The target is a helicase ATP-binding domain-containing protein from Puccinia coronata f. sp. avenae, the oat crown rust fungus. The sequence used here may be a single domain of it.

Target sequence: MGLGKTLTTLALILKTSHQARDFGDSPPPFENTSRCGATLVICPKATLTNWEHEITTHFAKNSIPYSIFYGRGRDRIPKETLKSSMVVLTSYDLIGTSGNPLHTKQNTIESLNMEWYRIVLDEAQ

The starting design is an 80-residue minibinder: QSPVEKFKFAIGDFGFEPGYIRSSKDVAKFLSLVRKLRNSKDPKKAFKELSKFLREKAEGYPSFKRFVNSQIKDFEKELQ

Predicted structure:
Amino acid sequence: MGLGKTLTTLALILKTSHQARDFGDSPPPFENTSRCGATLVICPKATLTNWEHEITTHFAKNSIPYSIFYGRGRDRIPKETLKSSMVVLTSYDLIGTSGNPLHTKQNTIESLNMEWYRIVLDEAQ
Amino acid sequence: QSPVEKFKFAIGDFGFEPGYIRSSKDVAKFLSLVRKLRNSKDPKKAFKELSKFLREKAEGYPSFKRFVNSQIKDFEKELQ
């Protein structure tokens, strides 16, 4: 749940968007690593739609560009789309192959080889 | 909230915003080690592994190192 925390976090993300963009435009530390200005939100699968609902309901249209890195369609998301997002939503299910054996051939968060501006760990409590 | 979950979110709040732990691989390793601790038959051994990872990531960052060491010390009281 965390309705107030979700809104507070989204407001912080929006408030710091200039710094996030500067980070994403900075040279990566290694040749095979990309920097991503997005905030990576890791939450339980069941709460992904709550984050999306909060963004679309409580903020001006298109003020928080976001991507959902989940499901079979995630391999079709270009890295540039992730890097142009302010928020990337994903689930704990996609962290490590031992946590999701049904998706062993698809991209995981670690296979993206990204450094994120901010990482948020969220739980349904 | 369990002591493991309190530790997880304390590290997450300090270390990830905007953070000392920024890479996809490092966040995945952190969460994997937390999962091992949560499910371990030998939580002292599992926590030693998690502590080693965090101290390695905090190397070179005095503020984060101090925070990590404080959090480790507090959690070790829960293992007694």

The site centers on target residues M114 to E123, a stretch that is mostly strand and offers both backbone hydrogen bonds and the hydrophobic side chains of I119 and L121. Target residues Y92, I95, I109 and E110 extend the surface. The binder meets it with its first two helices and the loop between them. All structures and binding effects described here are predicted by computation, not measured. Each mutant is compared with its parent, the best design up to that point.

The first mutant combines E17Q and A28G. In the binder's first helix, E17 forms a salt bridge with target R118, and in the second, A28 rests against target E110. The pair is computed to be favorable, and this mutant becomes the parent. Q17 still lies against R118 and hydrogen bonds to it, while G28 only grazes target I95, G96 and E110. A neutral amide appears to be an adequate partner for the arginine, although the gain cannot be assigned to either mutation alone.

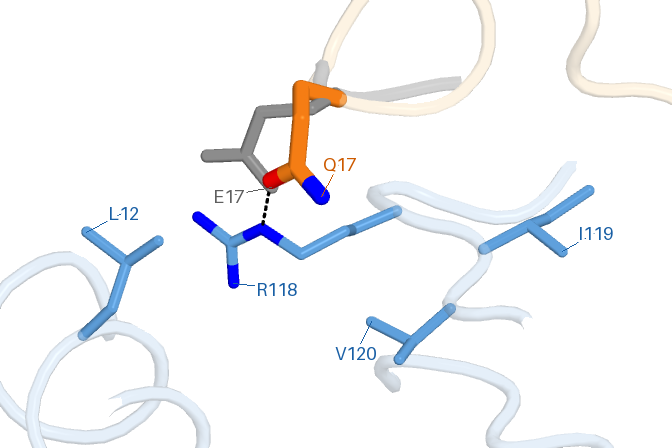
E17Q beside target R118, I119 and V120, with the old side chain in gray, the new one in orange and target residues in blue. Dashes in these pictures mark polar contacts in a single prediction; the text goes by what most predictions agree on, which may be fewer bonds.

F9L and S24M alter one residue in each helix. F9 covers target L121, D122 and E123, while S24 sits against target I109 and E110 and hydrogen bonds to W116 and the backbone of I109 and M114. Computed binding goes down sharply. L9 scarcely reaches L121, and M24 gains contact with target L40 and I95 but makes none of the serine's hydrogen bonds. Binder R35 also loses its bond to the I95 backbone. The added hydrophobic contact probably cannot repay these combined losses.

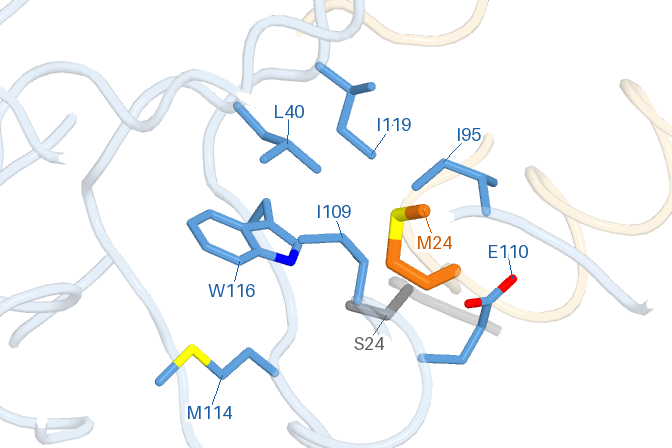
S24M among target L40, I95, I109, E110 and W116.

K25Y and R35I both fall in the second helix, where K25 brushes target E110 and N113 and R35 hydrogen bonds to the backbone of target Y92 and I95. Computed binding is essentially unchanged, and the parent stays. Y25 leans on E110, I35 hardly meets I95, and binder S24 loses its bond to target I109. New packing by binder K8 and L31 may offset the missing hydrogen bonds.

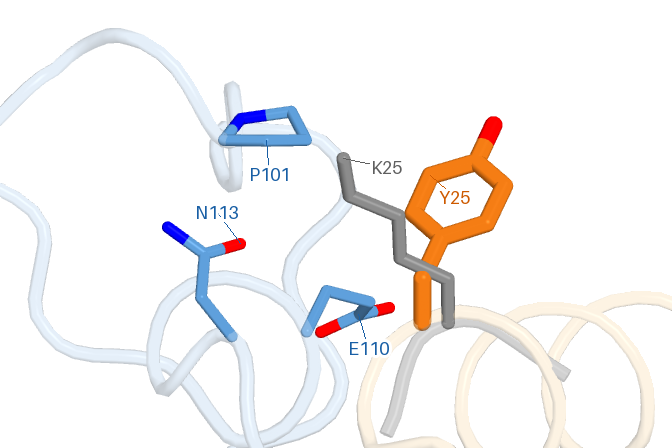
K25Y near target P101, E110 and N113.

R38A shortens a second-helix residue that has no lasting contact with the target. The mutation is predicted to stabilize the complex and is carried forward. A38 has no lasting contact either, so the interface does not explain the gain.

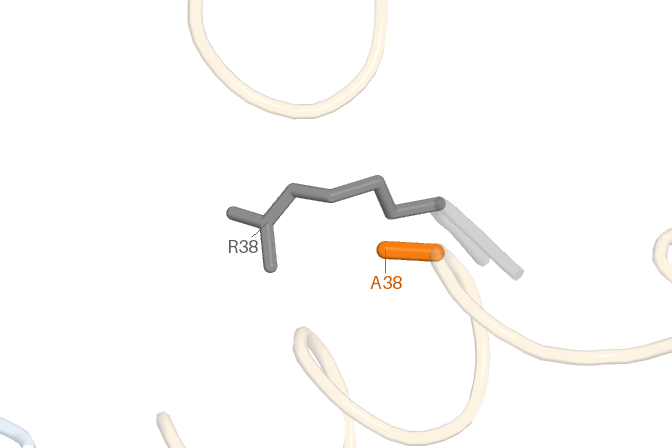
R38A, with no target residue close enough to be drawn.

F16L is next paired with S24A. F16, in the first helix, lies over target I119 and L121 and shares a backbone hydrogen bond with I119, while S24 bonds to target I109, M114 and W116. The combination is computed to be unfavorable. Both replacements keep the old packing partners, but neither keeps the hydrogen bonds. Alanine has no hydroxyl, and the result suggests that touching the same residues is insufficient without the polar contacts.

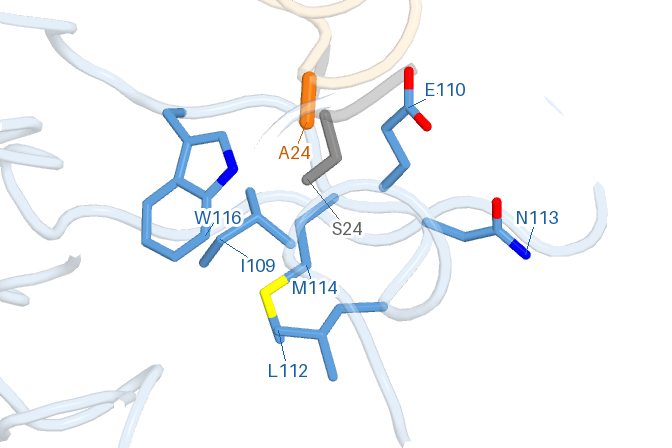
S24A beside target I109, E110, M114 and W116.

L31F enlarges a second-helix side chain that nestles against target Y92, I95 and L121. It is predicted to destabilize the complex strongly. F31 retains those neighbors and adds target I42, so lost contact is not the explanation. A rigid aromatic ring may fit poorly in a space that suits the smaller, branched leucine.

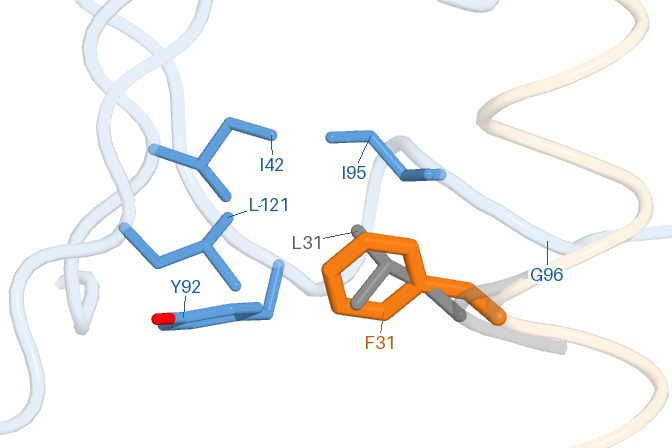
L31F among target I42, Y92, I95 and L121.

Another mutant joins F16L to S24N, again changing the ring over target I119 and L121 and the serine bonded to target I109, M114 and W116. Computed binding falls steeply, and the binder can no longer be placed reliably on the target. This mutant differs from the F16L and S24A pair only at position 24, so asparagine is the more damaging replacement in this background. The position probably demands small size as well as polarity.

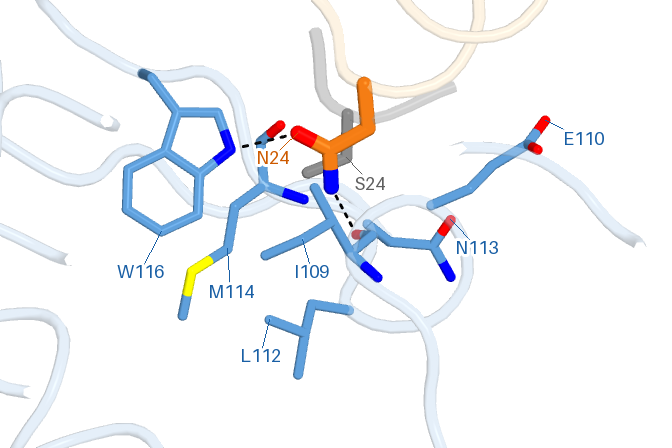
S24N with target I109, E110, M114 and W116.

F16W comes with K29Y. F16 contacts target I119 and L121, whereas K29, in the second helix, has no regular partner on the target. Together the mutations are predicted to destabilize the complex. Y29 remains out of contact, and W16 touches I119 but gives up both L121 and the backbone hydrogen bond. The larger indole seems unable to sit as the phenyl ring does, though a cost from K29Y is not excluded.

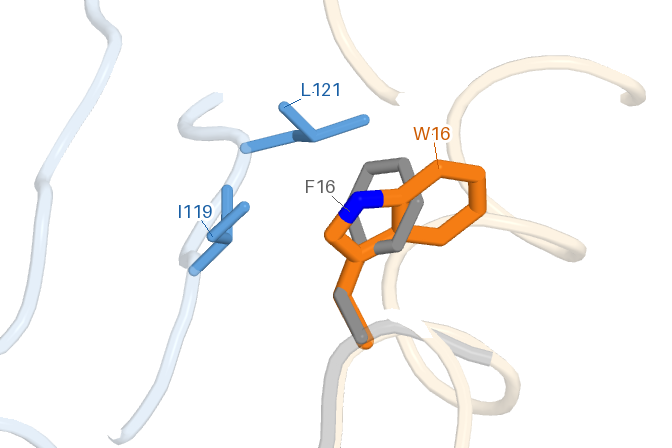
F16W beside target I119 and L121.

K8Y and F16R change the first helix, where K8 lightly touches target Y92 and L121 and F16 covers target I119 and L121. The pair is computed to be highly unfavorable. No dependable bound arrangement emerges, so new contacts cannot be described. Placing a charged guanidinium group against aliphatic side chains is a plausible cause, but the share due to K8Y is unknown.

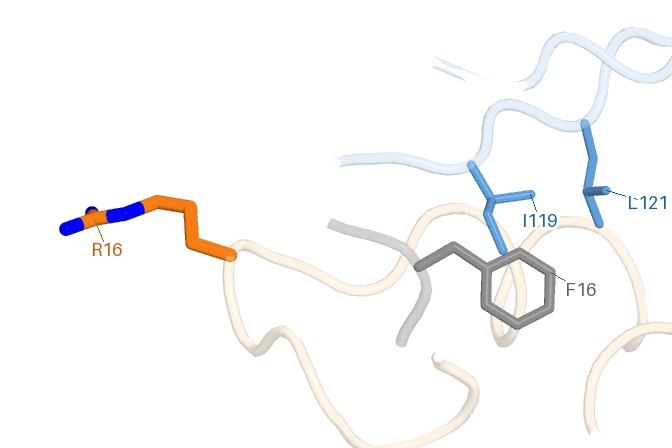
F16R near target I119 and L121, with the mutant laid onto the parent's pose.

P18A and K25T replace a first-helix proline that rests on target Y117 and a lysine that, in this parent, hydrogen bonds to target N113. Computed binding goes up, and both mutations pass into the parent. A18 has no persistent contact, and T25 only skims target E110 and N113. Elsewhere, the backbone bond to target I119 moves from binder F16 to Q17, binder F30 takes over from L31 against target L121, and binder K8 settles on target Y92. The gain may come from this reseating along the strand, perhaps allowed by removal of the rigid proline, but neither mutation is tested alone.

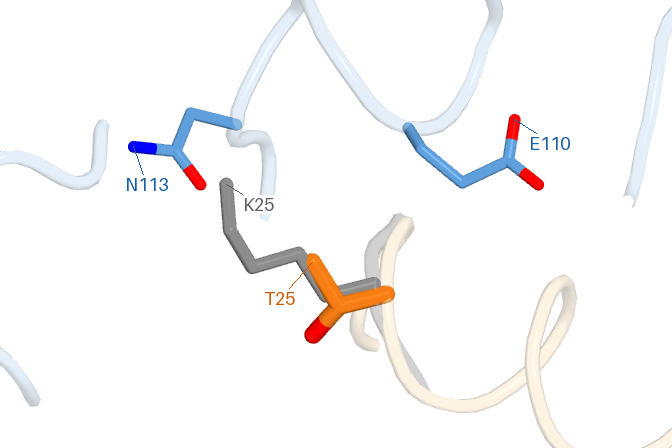
K25T beside target E110 and N113.

F16I is combined with R22Q. F16 still covers target I119 and L121, while R22, in the connecting loop, lies against target F23 and hydrogen bonds to the backbone of target W116 and Y117. A large destabilization of the complex is predicted. I16 reaches only I119, Q22 keeps only the backbone bond to W116, and binder Q17 loses its bond to I119. Both replacements appear too short to span their predecessors' contacts.

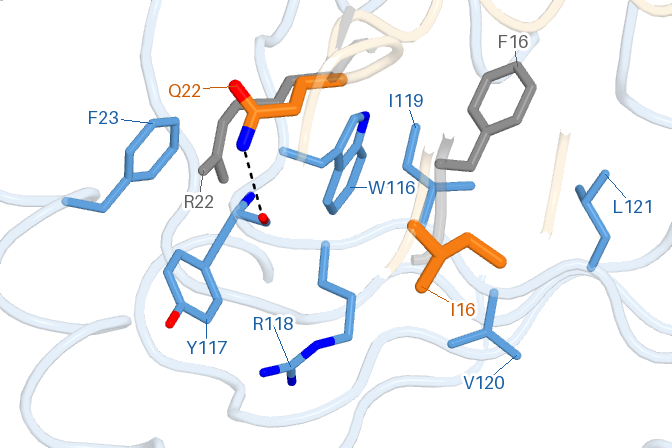
R22Q and F16I with target F23, W116, Y117, I119 and L121.

Q1N and R22W alter the binder's N-terminal residue, which hydrogen bonds to target E123, and the arginine that engages target F23, W116 and Y117. Computed binding drops greatly, leaving no trustworthy model of the complex. Tryptophan may be unable to imitate arginine's flexible reach and hydrogen bonding, although Q1N could also contribute.

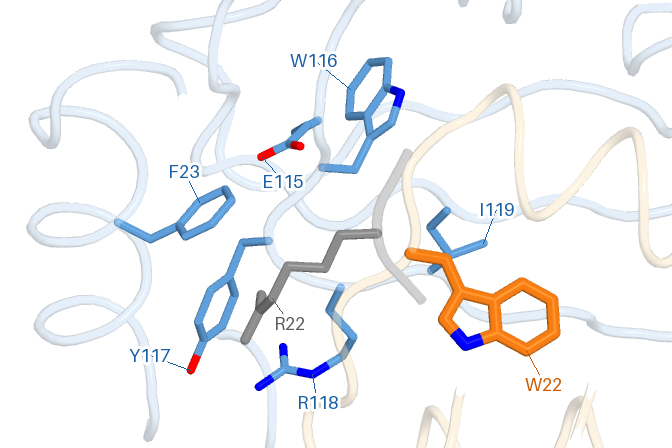
R22W near target F23, W116 and Y117.

F16Q, made alone, puts a polar amide in place of the ring over target I119 and L121. It is computed to be strongly unfavorable. Q16 leaves both residues and makes only glancing contact with target L12 and R118, while binder Q17 loses its packing against R118 and its backbone bond to I119. This single change suggests that the phenyl ring both covers the hydrophobic patch and holds the neighboring backbone against the strand.

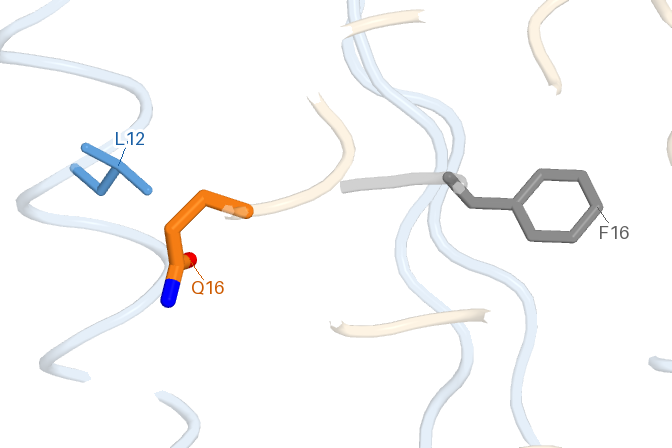
F16Q near target L12, with the parent binder laid onto the mutant's pose.

S23L changes a loop residue in faint contact with target M114, E115 and I119. The predicted effect is neutral, and the mutation is not retained. L23 packs against the target's F30 and E115, and binder R22 adds contact with target E115 and W116. These contacts may be too peripheral to matter much.

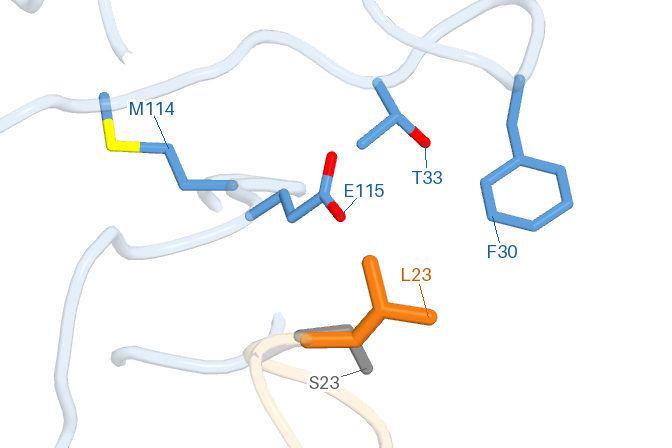
S23L beside target F30, T33, M114 and E115.

G12Y and D13M are neighbors in the first helix, where G12 just reaches target I119 and L121 and D13 grazes target K5. Computed binding holds about level, so the parent is kept. Y12 lies on target L121 and E123 and hydrogen bonds to the latter, while M13 finds no stable partner. Binder K8 gains a salt bridge to E123 but leaves target Y92, binder Q1 loses E123, and binder F9 loses L121. The mutant seems to trade existing interactions for others of similar worth.

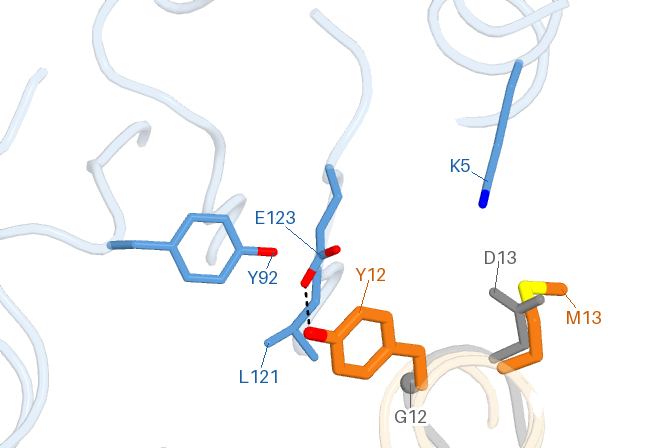
G12Y and D13M with target K5, Y92, L121 and E123.

F9L and F30I remove two binder rings that meet target L121, with F9 also covering target D122 and E123. The pair is predicted to destabilize the complex. L9 shifts to target A124, I30 loses regular contact, and binder Q1 no longer bonds to E123. Binder L31 returns to L121, but this apparently does not make up for the reach of the aromatic side chains.

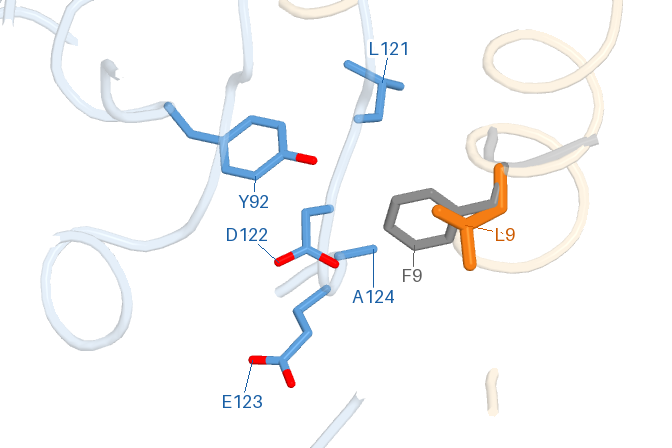
F9L near target L121, D122, E123 and A124.

L31F is tried again in the current parent, where the leucine touches target Y92 and I95. Computed binding goes down by a wide margin. F31 adds target L121, but binder F30 loses that contact, and binder K8 and F9 part from target Y92 and D122, respectively. A similar outcome in two backgrounds supports the inference that the ring is the wrong size or shape for this position.

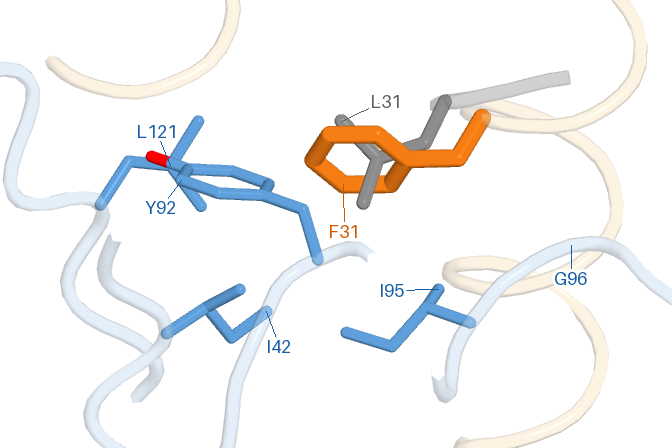
L31F with target I42, Y92, I95 and L121.

F9H and R22Y replace the phenylalanine on target L121, D122 and E123 and the arginine at target F23, W116 and Y117. The combination is computed to be very unfavorable, and the binder's placement becomes uncertain. Histidine is a more polar cover for L121, and tyrosine lacks arginine's flexible, charged side chain, so either change could be responsible.

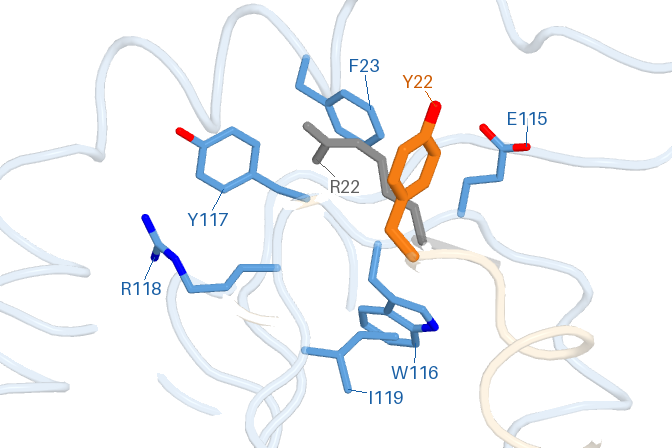
R22Y near target F23, W116 and Y117.

D13E lengthens an acidic first-helix residue in marginal contact with target K5. Computed binding shows no clear change, and the parent stands. E13 makes no sustained contact, which, like the earlier methionine, suggests that this position contributes little to the interface.

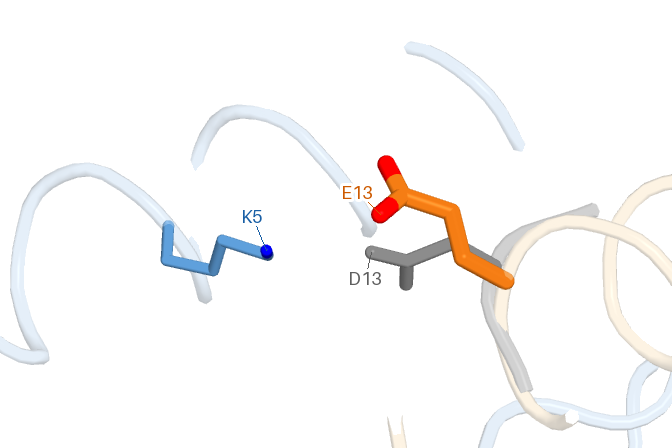
D13E near target K5.

The best design overall carries E17Q, P18A, K25T, A28G and R38A. It is predicted to bind far better than the starting design, and its interface is modelled with confidence.

Final sequence: QSPVEKFKFAIGDFGFQAGYIRSSTDVGKFLSLVRKLANSKDPKKAFKELSKFLREKAEGYPSFKRFVNSQIKDFEKELQ

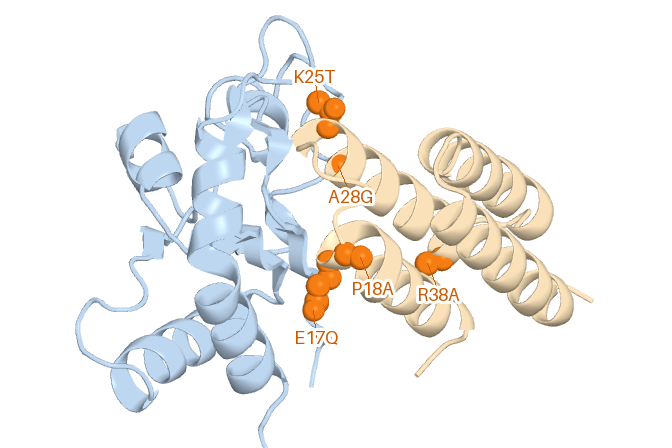
The final complex, with the target in pale blue, the binder in pale orange and the side chains that differ from the start as orange spheres.

For this target, the predictions favor a binder that covers the hydrophobic side chains of the strand while hydrogen bonding to its backbone. Binder F16 over target I119 and L121 is the clearest case, since every mutant that replaces it is computed to be unfavorable. Binder F9, V27 and F30 complete that cover, and position 31 prefers leucine to phenylalanine against target Y92 and I95. The favored polar contacts come from a small hydroxyl side chain at binder position 24, beside target I109, M114 and W116, and an arginine at position 22, beside target F23, W116 and Y117. Binder Q17 adds a backbone bond to target I119 and needs no negative charge opposite R118. The evidence for these polar positions, as for F9 and F30, comes from paired mutations.

The predictions also accept small side chains at binder positions 18, 25, 28 and 38, and show no clear reward for added bulk at 12, 13 or 23. They argue against a polar or charged residue at 16, a ring at 22 or 31, and anything that enlarges S24 or removes its hydroxyl.